A nanobody against a Gemmatimonadota phosphoheptose isomerase

The target was phosphoheptose isomerase from Gemmatimonadota, possibly a single domain of it: MEALETHARWVSETLVSGGRLFFCGNGGSAADAQHLAAEYVVRFERNRRGLSAMALTTDAAVLTAVGNDFGYEQIFARQIEALSSKGDLLILLSTSGLSPNLVAAAQQARTLHVRTIALLGRGGGILRDEVDLPIVVPTDSIARAQEVHLLIGHAVCDLVDTALGEA

The starting design was this nanobody: EVQLLESGGGEVQPGGSLRLSCAASGFTFSKAAMHWYRQAPGKQREWVSTILTNGYTTYASSVKGRFTISRDNAKNTLYLQMSSLRAEDTAVYYCAKARNGFRRDPSNLYWGQGTLVTVKP

The two are predicted to dock like this:
């Protein structure tokens, strides 16, 4: 519960200061990243202004070019390097916490003073120790972890909408 | 129409304390993020602190630990408690509210008239 409130507070602080939210993950977690970014850009449950967010999982030209030219482990880190500014926030979703491309993204964000939050499964893997705020769902089930990650993501959307108030 | 009226400024010795108030009207105060800014002589207006509708607060690094932002929704009043004041805190202090949304972009804010805080050397 305290980690959930911290997640919401960091999102709210980022948005109020004019920063951007970035979301990334692999496979089903890539779809979750895209889903959650849309909840901010478009709306959650109440109409309000669009909020600055994007998923790093959607641009096939970027993903294939980075993968081909620099390696698959760089597909998210390169985008953080190119697109982020100090004070932005990176949210990583990983049921294993072991994916090299997410570890690289977290490390890149650290060098750029972009705070990191990771929604994780199992024991949190390597990412648990690489990010500023790890939130570990203690399950070996990929499906259950992803269900809970979306539950957390939607709960955060609701808390953020409340914190930011009327437009 | 949105109206913001700051008060509580004055002269104070270094290390002293002062509490600023901002009376707000013309909008639903409890549903708005509120901000404090300040402008030192010859400088641009700079952000000091923000408080969100649920009580979340953030501060500029130069004032963190010394200033406390708060709100009283029943009185439609925003506060800034300043302590451990320094000469560099001398400035006109402004209460601010976003014209649209919650962001603290200076070009998109309603401003009060300001209240002067002078910290004597």
């Amino acid at each position: 519960m305290e980690a959930l409130e911290t997640h919401a507070r960091w999102v709210s602080e980022t948005l109020v200061s004019g920063g951007r939210l970035f979301f990334c993950g692999n496979g089903g977690s890539a779809a979750d990243a895209q889903h959650l970014a849309a909840e901010y850009v478009v709306r959650f449950e109440r109409n309000r202004r669009g909020l600055s967010a994007m998923a790093l999982t959607t641009d096939a030209a970027v993903l294939t070019a980075v993968g081909n030219d620099f390696g698959y482990e760089q597909i998210f880190a390169r985008q953080i390097e190119a697109l982020s500014s100090k004070g932005d926030l990176l949210i990583l979703l990983s049921t294993s916490g072991l994916s090299p491309n997410l570890v690289a993204a977290a490390q890149q964000a650290r060098t750029l003073h972009v705070r990191t939050i990771a929604l994780l499964g199992r024991g949190g893997g390597i990412l648990r120790d690489e990010v500023d705020l790890p939130i570990v769902v203690p399950t070996d089930s990929i499906a259950r972890a992803q269900e809970v990650h979306l539950l957390i993501g939607h709960a955060v959307c609701d808390l953020v909408d409340t914190a930011l108030g009327e437009a | 129409e949105v109206q913001l009226l700051e008060s509580g400024g004055g002269e104070v010795q270094p290390g002293g304390s002062l509490r600023l108030s901002c009376a707000a009207s013309g909008f639903t105060f409890s549903k708005a993020a509120m901000h404090w800014y300040r402008q030192a002589p010859g400088k641009q207006r700079e952000w000091v602190s923000t408080i969100l509708t649920n009580g979340y607060t953030t501060y500029a690094s130069s004032v963190k630990g010394r200033f406390t932002i708060s709100r009283d929704n029943a009185k439609n009043t925003l506060y800034l408690q300043m302590s451990s004041l320094r000469a560099e805190d001398t400035a006109v202090y402004y209460c601010a509210k976003a014209r649209n949304g919650f962001r603290r972009d200076p070009s998109n804010l309603y401003w009060g008239q300001g209240t002067l805080v002078t910290v004597k050397p």

All structures and binding effects described here came from computation rather than measurement. Residues are numbered sequentially along each chain, not by an antibody scheme.

The nanobody sat across two helical stretches of the target, around E5 to S17 and L159 to L164, and reached into nearby loops. In CDR1, K31 made a backbone hydrogen bond with target E166. In CDR2, L52, T53, N54 and Y56 gathered around target A163, while T58 rested on target E13. In CDR3, F102 lay among mostly hydrophobic side chains, and R103 and R104 ran along target V16 to G18. Each mutant was compared with the parent sequence, meaning the best design at that point, and a change was carried forward only where stated.

1. N54P put proline in place of a CDR2 asparagine that rested against target A163. As a variant of the parent sequence, it was predicted to be a weaker binder. The mutant could not be placed reliably on the target. Proline restricts the backbone and lacks an amide hydrogen, so it may have distorted this turn.

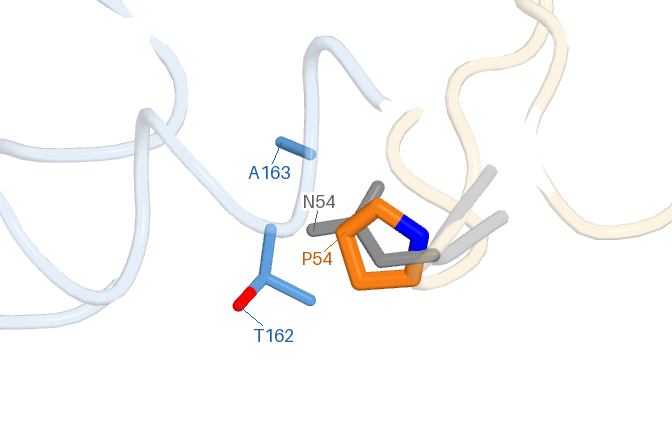
N54P near target T162 and A163, with the old side chain in gray, the new one in orange and target residues in blue. These views use one predicted model apiece and draw its polar contacts as dashes; a bond that most other predictions lack is treated as absent in the text.

2. R103A shortened a CDR3 arginine that touched target G18 and lay near the like charge of target R49. Predicted binding after this change was worse than that of the parent sequence. No dependable pose emerged, but the long side chain may have contributed more than its charge cost.

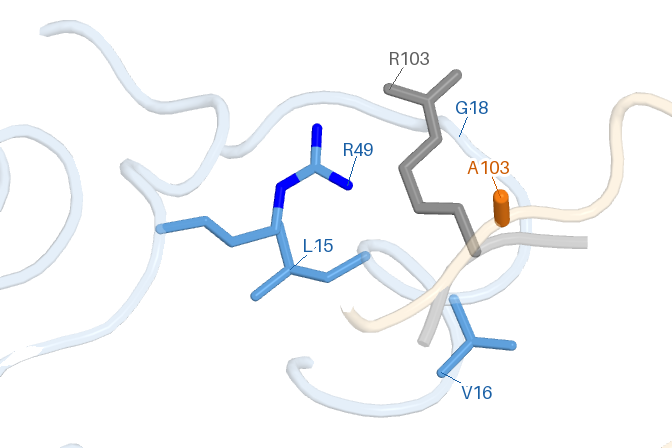
R103A laid onto the parent's pose, with target L15, V16, G18 and R49.

3. Y56W enlarged a CDR2 ring that lay against target A8, R9 and A163. Modelled binding was greatly improved, and the mutant became the parent sequence. W56 kept those partners and added target E5 and S12, although binder L52 lost touch with target V16. The broader indole ring probably covered more of the surface spanning the two helices.

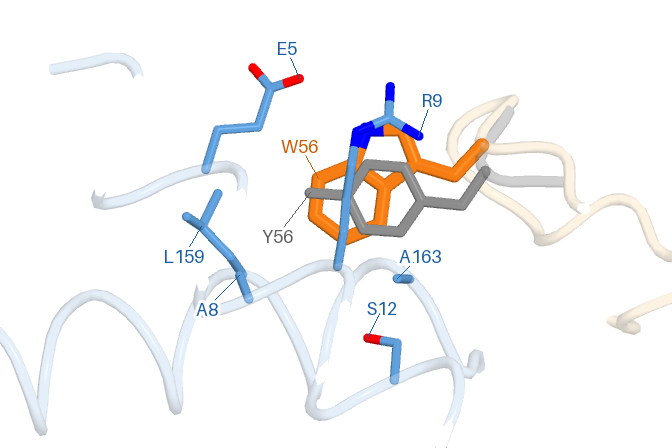
Y56W among target E5, A8, R9, S12, L159 and A163.

4. L52D put an acid in place of a CDR2 leucine that contacted target A163. This mutant was predicted to be a far worse binder than the parent sequence. Its position on the target was uncertain. A likely reason is the cost of stripping water from a carboxylate beside a nonpolar surface.

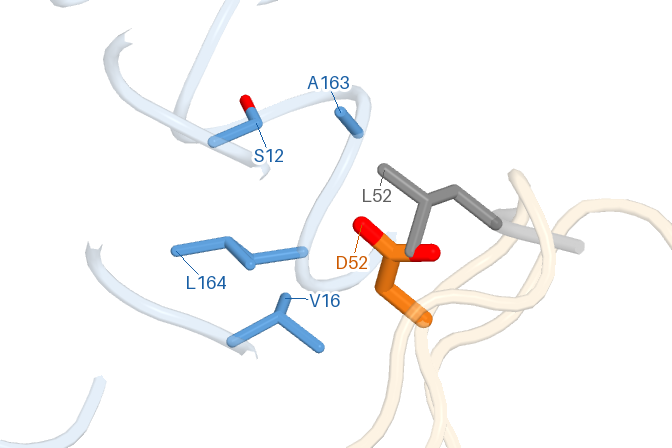
L52D with target S12, V16, A163 and L164.

5. T53G removed the side chain of a CDR2 threonine that hydrogen-bonded to the backbone of target T162 and A163. As a variant of the parent sequence, it was a weaker binder in the computation. G53 kept only the main-chain bond to A163, and binder K31 lost its backbone bond and salt bridge with target E166. Glycine may have left the loop too flexible.

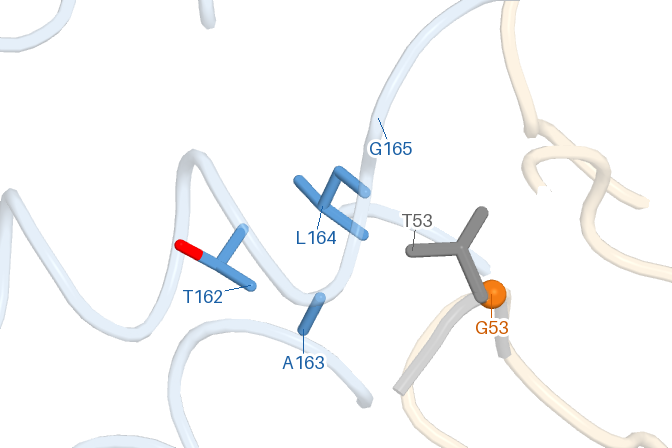
T53G beside target T162 to G165.

6. T58K placed a positive charge where a CDR2 threonine touched target E13. Computed binding after the change was worse than that of the parent sequence. K58 formed a salt bridge with E13, and binder W56 gained a hydrogen bond to target E5, but the lysine also came near target R115. Repulsion there may have outweighed the gains.

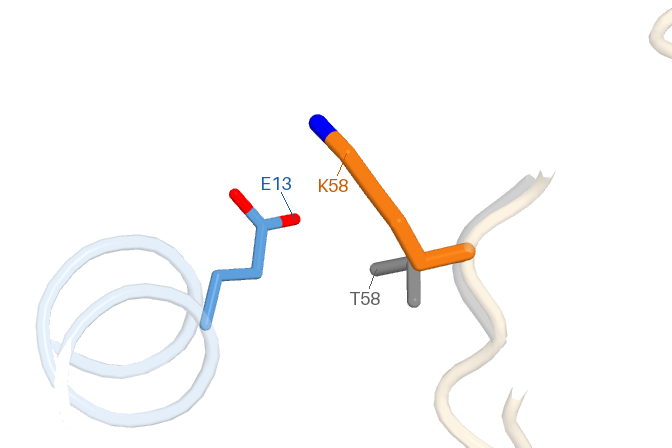
T58K next to target E13.

7. W56S substituted serine for the tryptophan that covered target E5, A8, R9, S12 and A163. Predicted binding was severely impaired. No trustworthy pose was found, presumably because so small a side chain could not span the two helices.

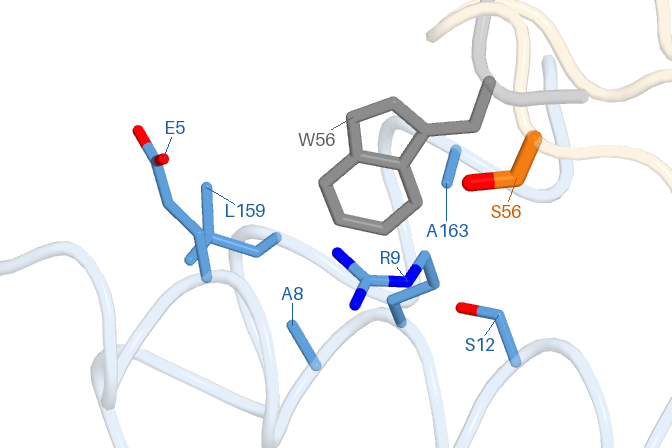
W56S with target E5, A8, R9, S12, L159 and A163.

8. F102W enlarged the CDR3 ring nestled among target L15, V16, R49, L51 and L164. The mutant was modelled as a worse binder than the parent sequence. W102 kept all those partners but R49, and the nanobody shifted. Despite new contacts elsewhere, binder R104 lost its backbone bond to target V16, and binder T58 left target E13. The indole was probably too bulky to fit without moving its neighbours.

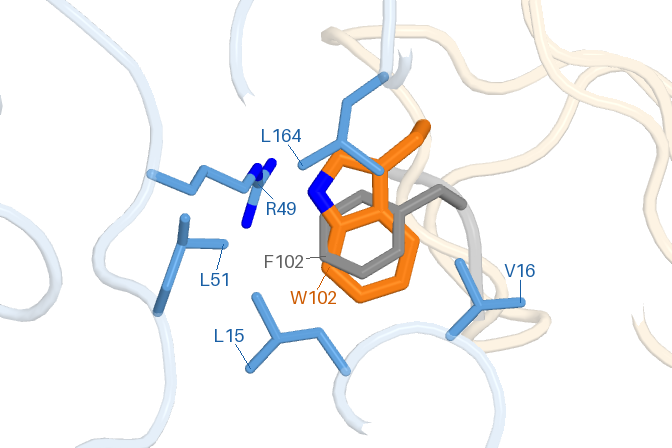
F102W among target L15, V16, R49, L51 and L164.

9. R103Q removed the charge from the CDR3 position beside target G18 and R49. As a variant of the parent sequence, it was predicted to be about equally effective. Q103 lay against R49, while other contacts were traded: binder W47 and T50 reached target V16, for example, and binder K31 lost its salt bridge. Together with R103A, this suggested that a long polar side chain mattered more than a positive charge.

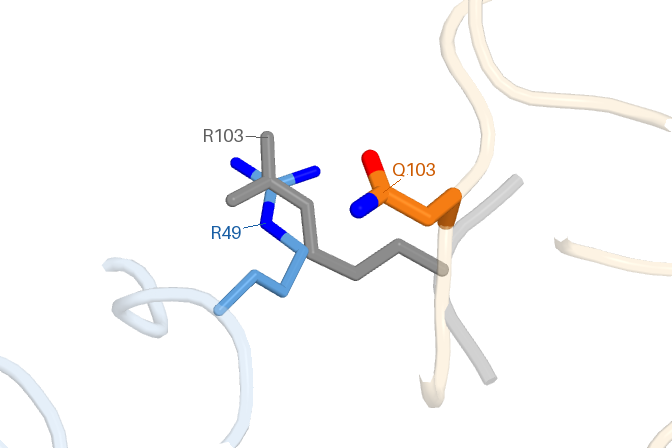
R103Q near target R49, with the parent laid onto the mutant's pose.

10. W56K put a long, charged chain in place of the ring lying on target E5, A8, R9, S12 and A163. Modelled binding afterwards was far worse than that of the parent sequence. The mutant had no well-defined placement. Lysine offers reach but no flat face, which pointed again to a need for broad aromatic packing.

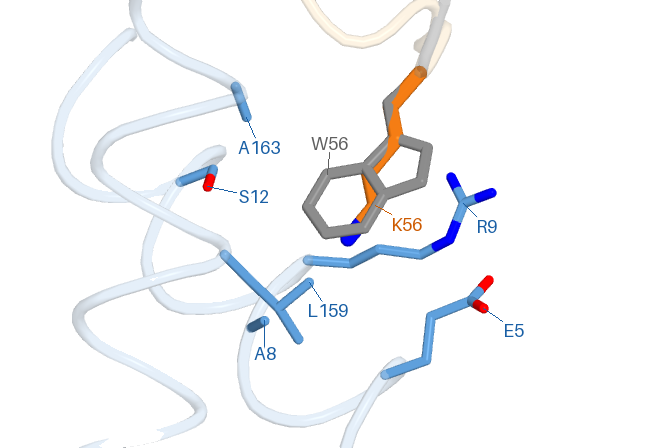
W56K laid onto the parent's pose, with target E5, A8, R9, S12, L159 and A163.

11. T58Y introduced an aromatic ring where threonine met target E13. Predicted binding was improved, and the change joined W56 in the parent sequence. Y58 still leaned on E13 and added a hydrogen bond to the backbone of target R9. Tyrosine probably suited the site because it reached the helix without bringing a charge, as lysine had.

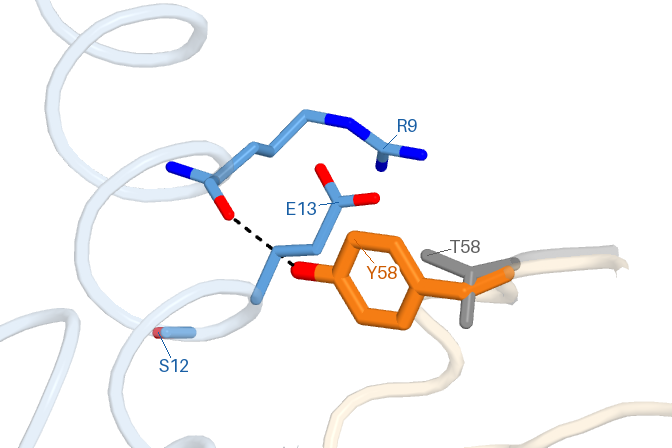
T58Y with target R9, S12 and E13.

12. T53V exchanged a hydroxyl for a methyl group in the threonine that touched target A163 and bonded to the backbone there and at T162. The mutant was computed to be about as good a binder as the parent sequence. V53 kept the main-chain bond to A163 and contacted target L164 and G165, while binder K31 lost its bonds with target E166. New packing may have offset the polar losses. Because T53G had broken the same K31 bonds, their loss alone seemed unlikely to explain the glycine result.

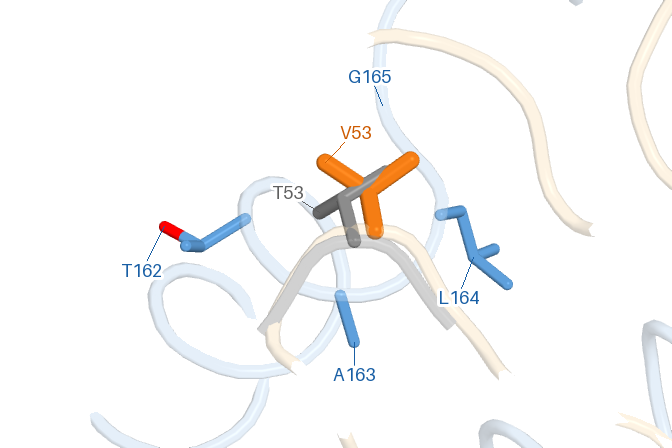
T53V beside target T162 to G165.

13. T57E placed an acid at a CDR2 position whose backbone hydrogen-bonded to target R9. Expected binding after the change was on par with that of the parent sequence. E57 only grazed R9 and formed no salt bridge, suggesting that this position contributed little.

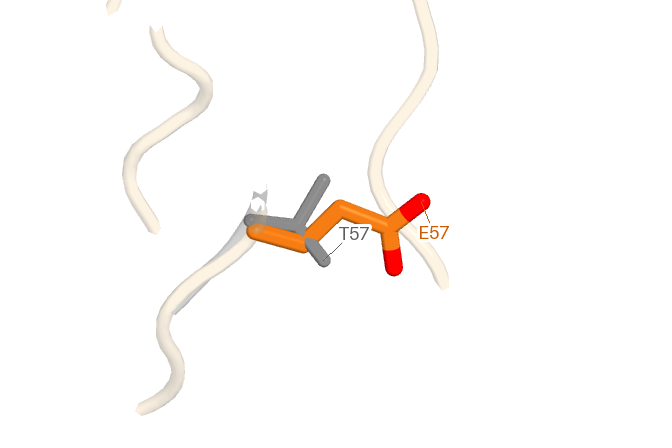
T57E, with no target residue close enough to be drawn.

14. F102Y added a hydroxyl to the ring surrounded by target L15, V16, R49, L51 and L164. Predicted binding was essentially preserved. Y102 gave up V16 and R49 but hydrogen-bonded to the backbone of target S52. The exchange appeared to be even, and the site seemed to accept a single ring more readily than an indole.

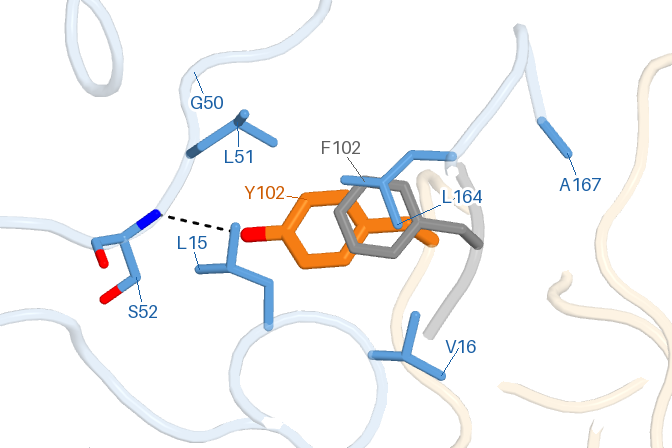
F102Y with target residues including L15, V16, L51, S52 and L164.

15. R104F replaced a CDR3 arginine that lay along target V16 and S17, with a backbone bond to the first and a hydrogen bond to the second. As a variant of the parent sequence, it was predicted to be a far weaker binder. F104 merely brushed target L15, and binder R103 lost target G18, though binder T50 and Y58 gained contacts. The arginine had probably anchored this part of CDR3 at the end of the helix.

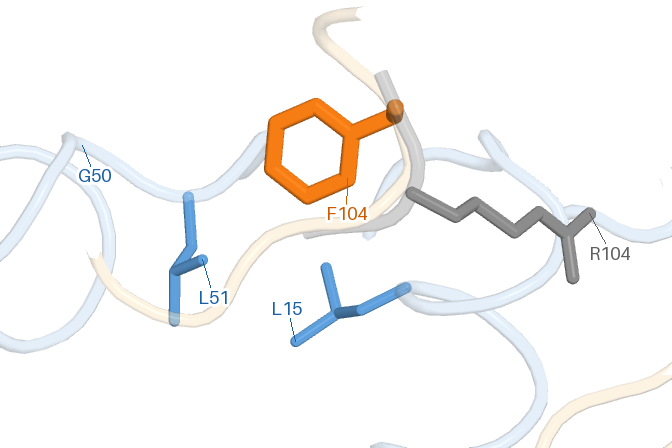
R104F with target L15, G50 and L51, the parent laid onto the mutant's pose.

16. A33V enlarged a CDR1 alanine that had no consistent contact with the target. Computed binding after the change was better than that of the parent sequence, and V33 was carried forward. The valine reached target L164, likely filling a small gap beside the hydrophobic patch used by binder F102.

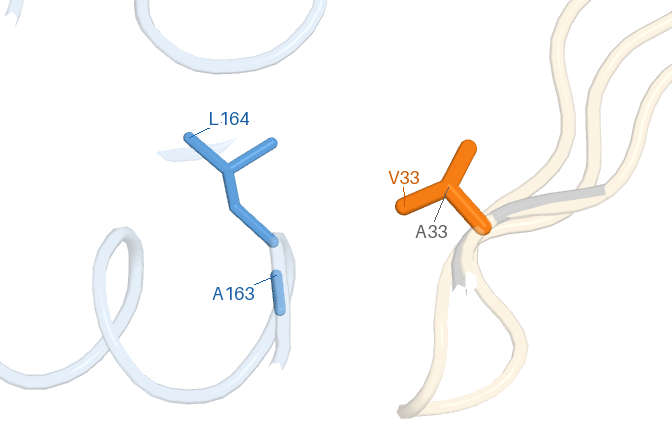
A33V near target A163 and L164.

17. T53Y put a large ring in place of the threonine bonded to the backbone of target T162 and A163. The mutant was predicted to be a worse binder than the parent sequence. Y53 kept the main-chain bond to A163 and touched target G165, but the side-chain hydrogen bonds disappeared. Binder V33 also lost target L164, and binder K31 its backbone bond to target E166. Taken with glycine and valine, this suggested a site suited to a small, branched residue.

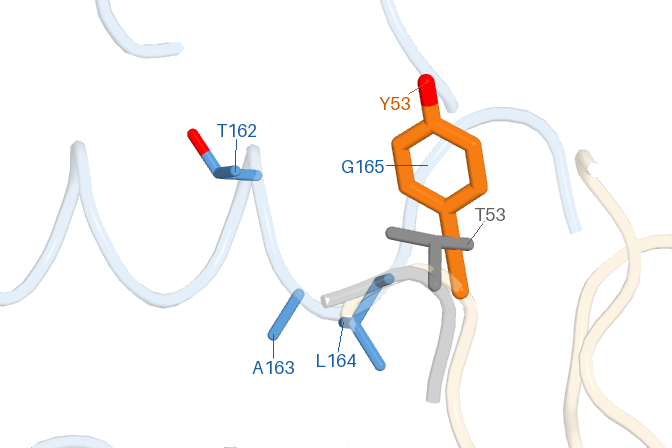
T53Y beside target T162 to G165.

The best design combined A33V, Y56W and T58Y. It had a confidently modelled interface and was predicted to bind far better than the start. Its sequence was: EVQLLESGGGEVQPGGSLRLSCAASGFTFSKAVMHWYRQAPGKQREWVSTILTNGWTYYASSVKGRFTISRDNAKNTLYLQMSSLRAEDTAVYYCAKARNGFRRDPSNLYWGQGTLVTVKP

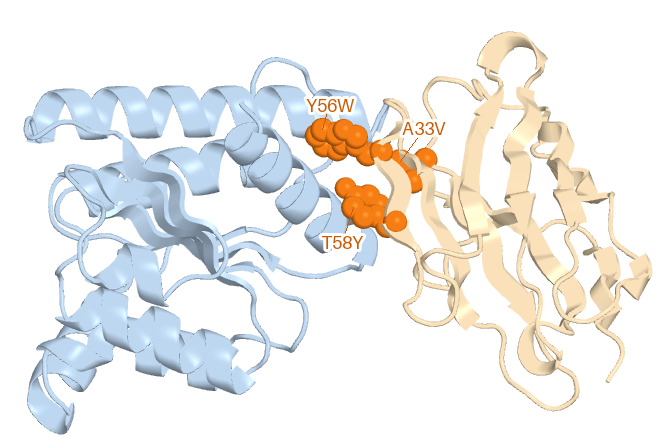
The final complex, with the target in pale blue, the binder in pale orange and the side chains changed by A33V, Y56W and T58Y as orange spheres.

The predictions favored a binder that covered both target helices with well-fitted side chains and held their ends with hydrogen bonds. Binder positions 52, 56 and 104 were the most sensitive. They favored a nonpolar leucine at 52 against target A163, a broad tryptophan at 56 across the helices, and arginine at 104 along target V16 and S17. Tyrosine at 58 and valine at 33 extended the interface. Position 102 suited phenylalanine or tyrosine, 53 threonine or valine, and 103 a long polar residue such as arginine or glutamine.

The predictions disfavored an acid at binder position 52, glycine or a large ring at 53, proline at 54, loss of the ring at 56, and lysine at 58 despite its salt bridge. In CDR3, they argued against tryptophan at 102, alanine at 103 and phenylalanine at 104.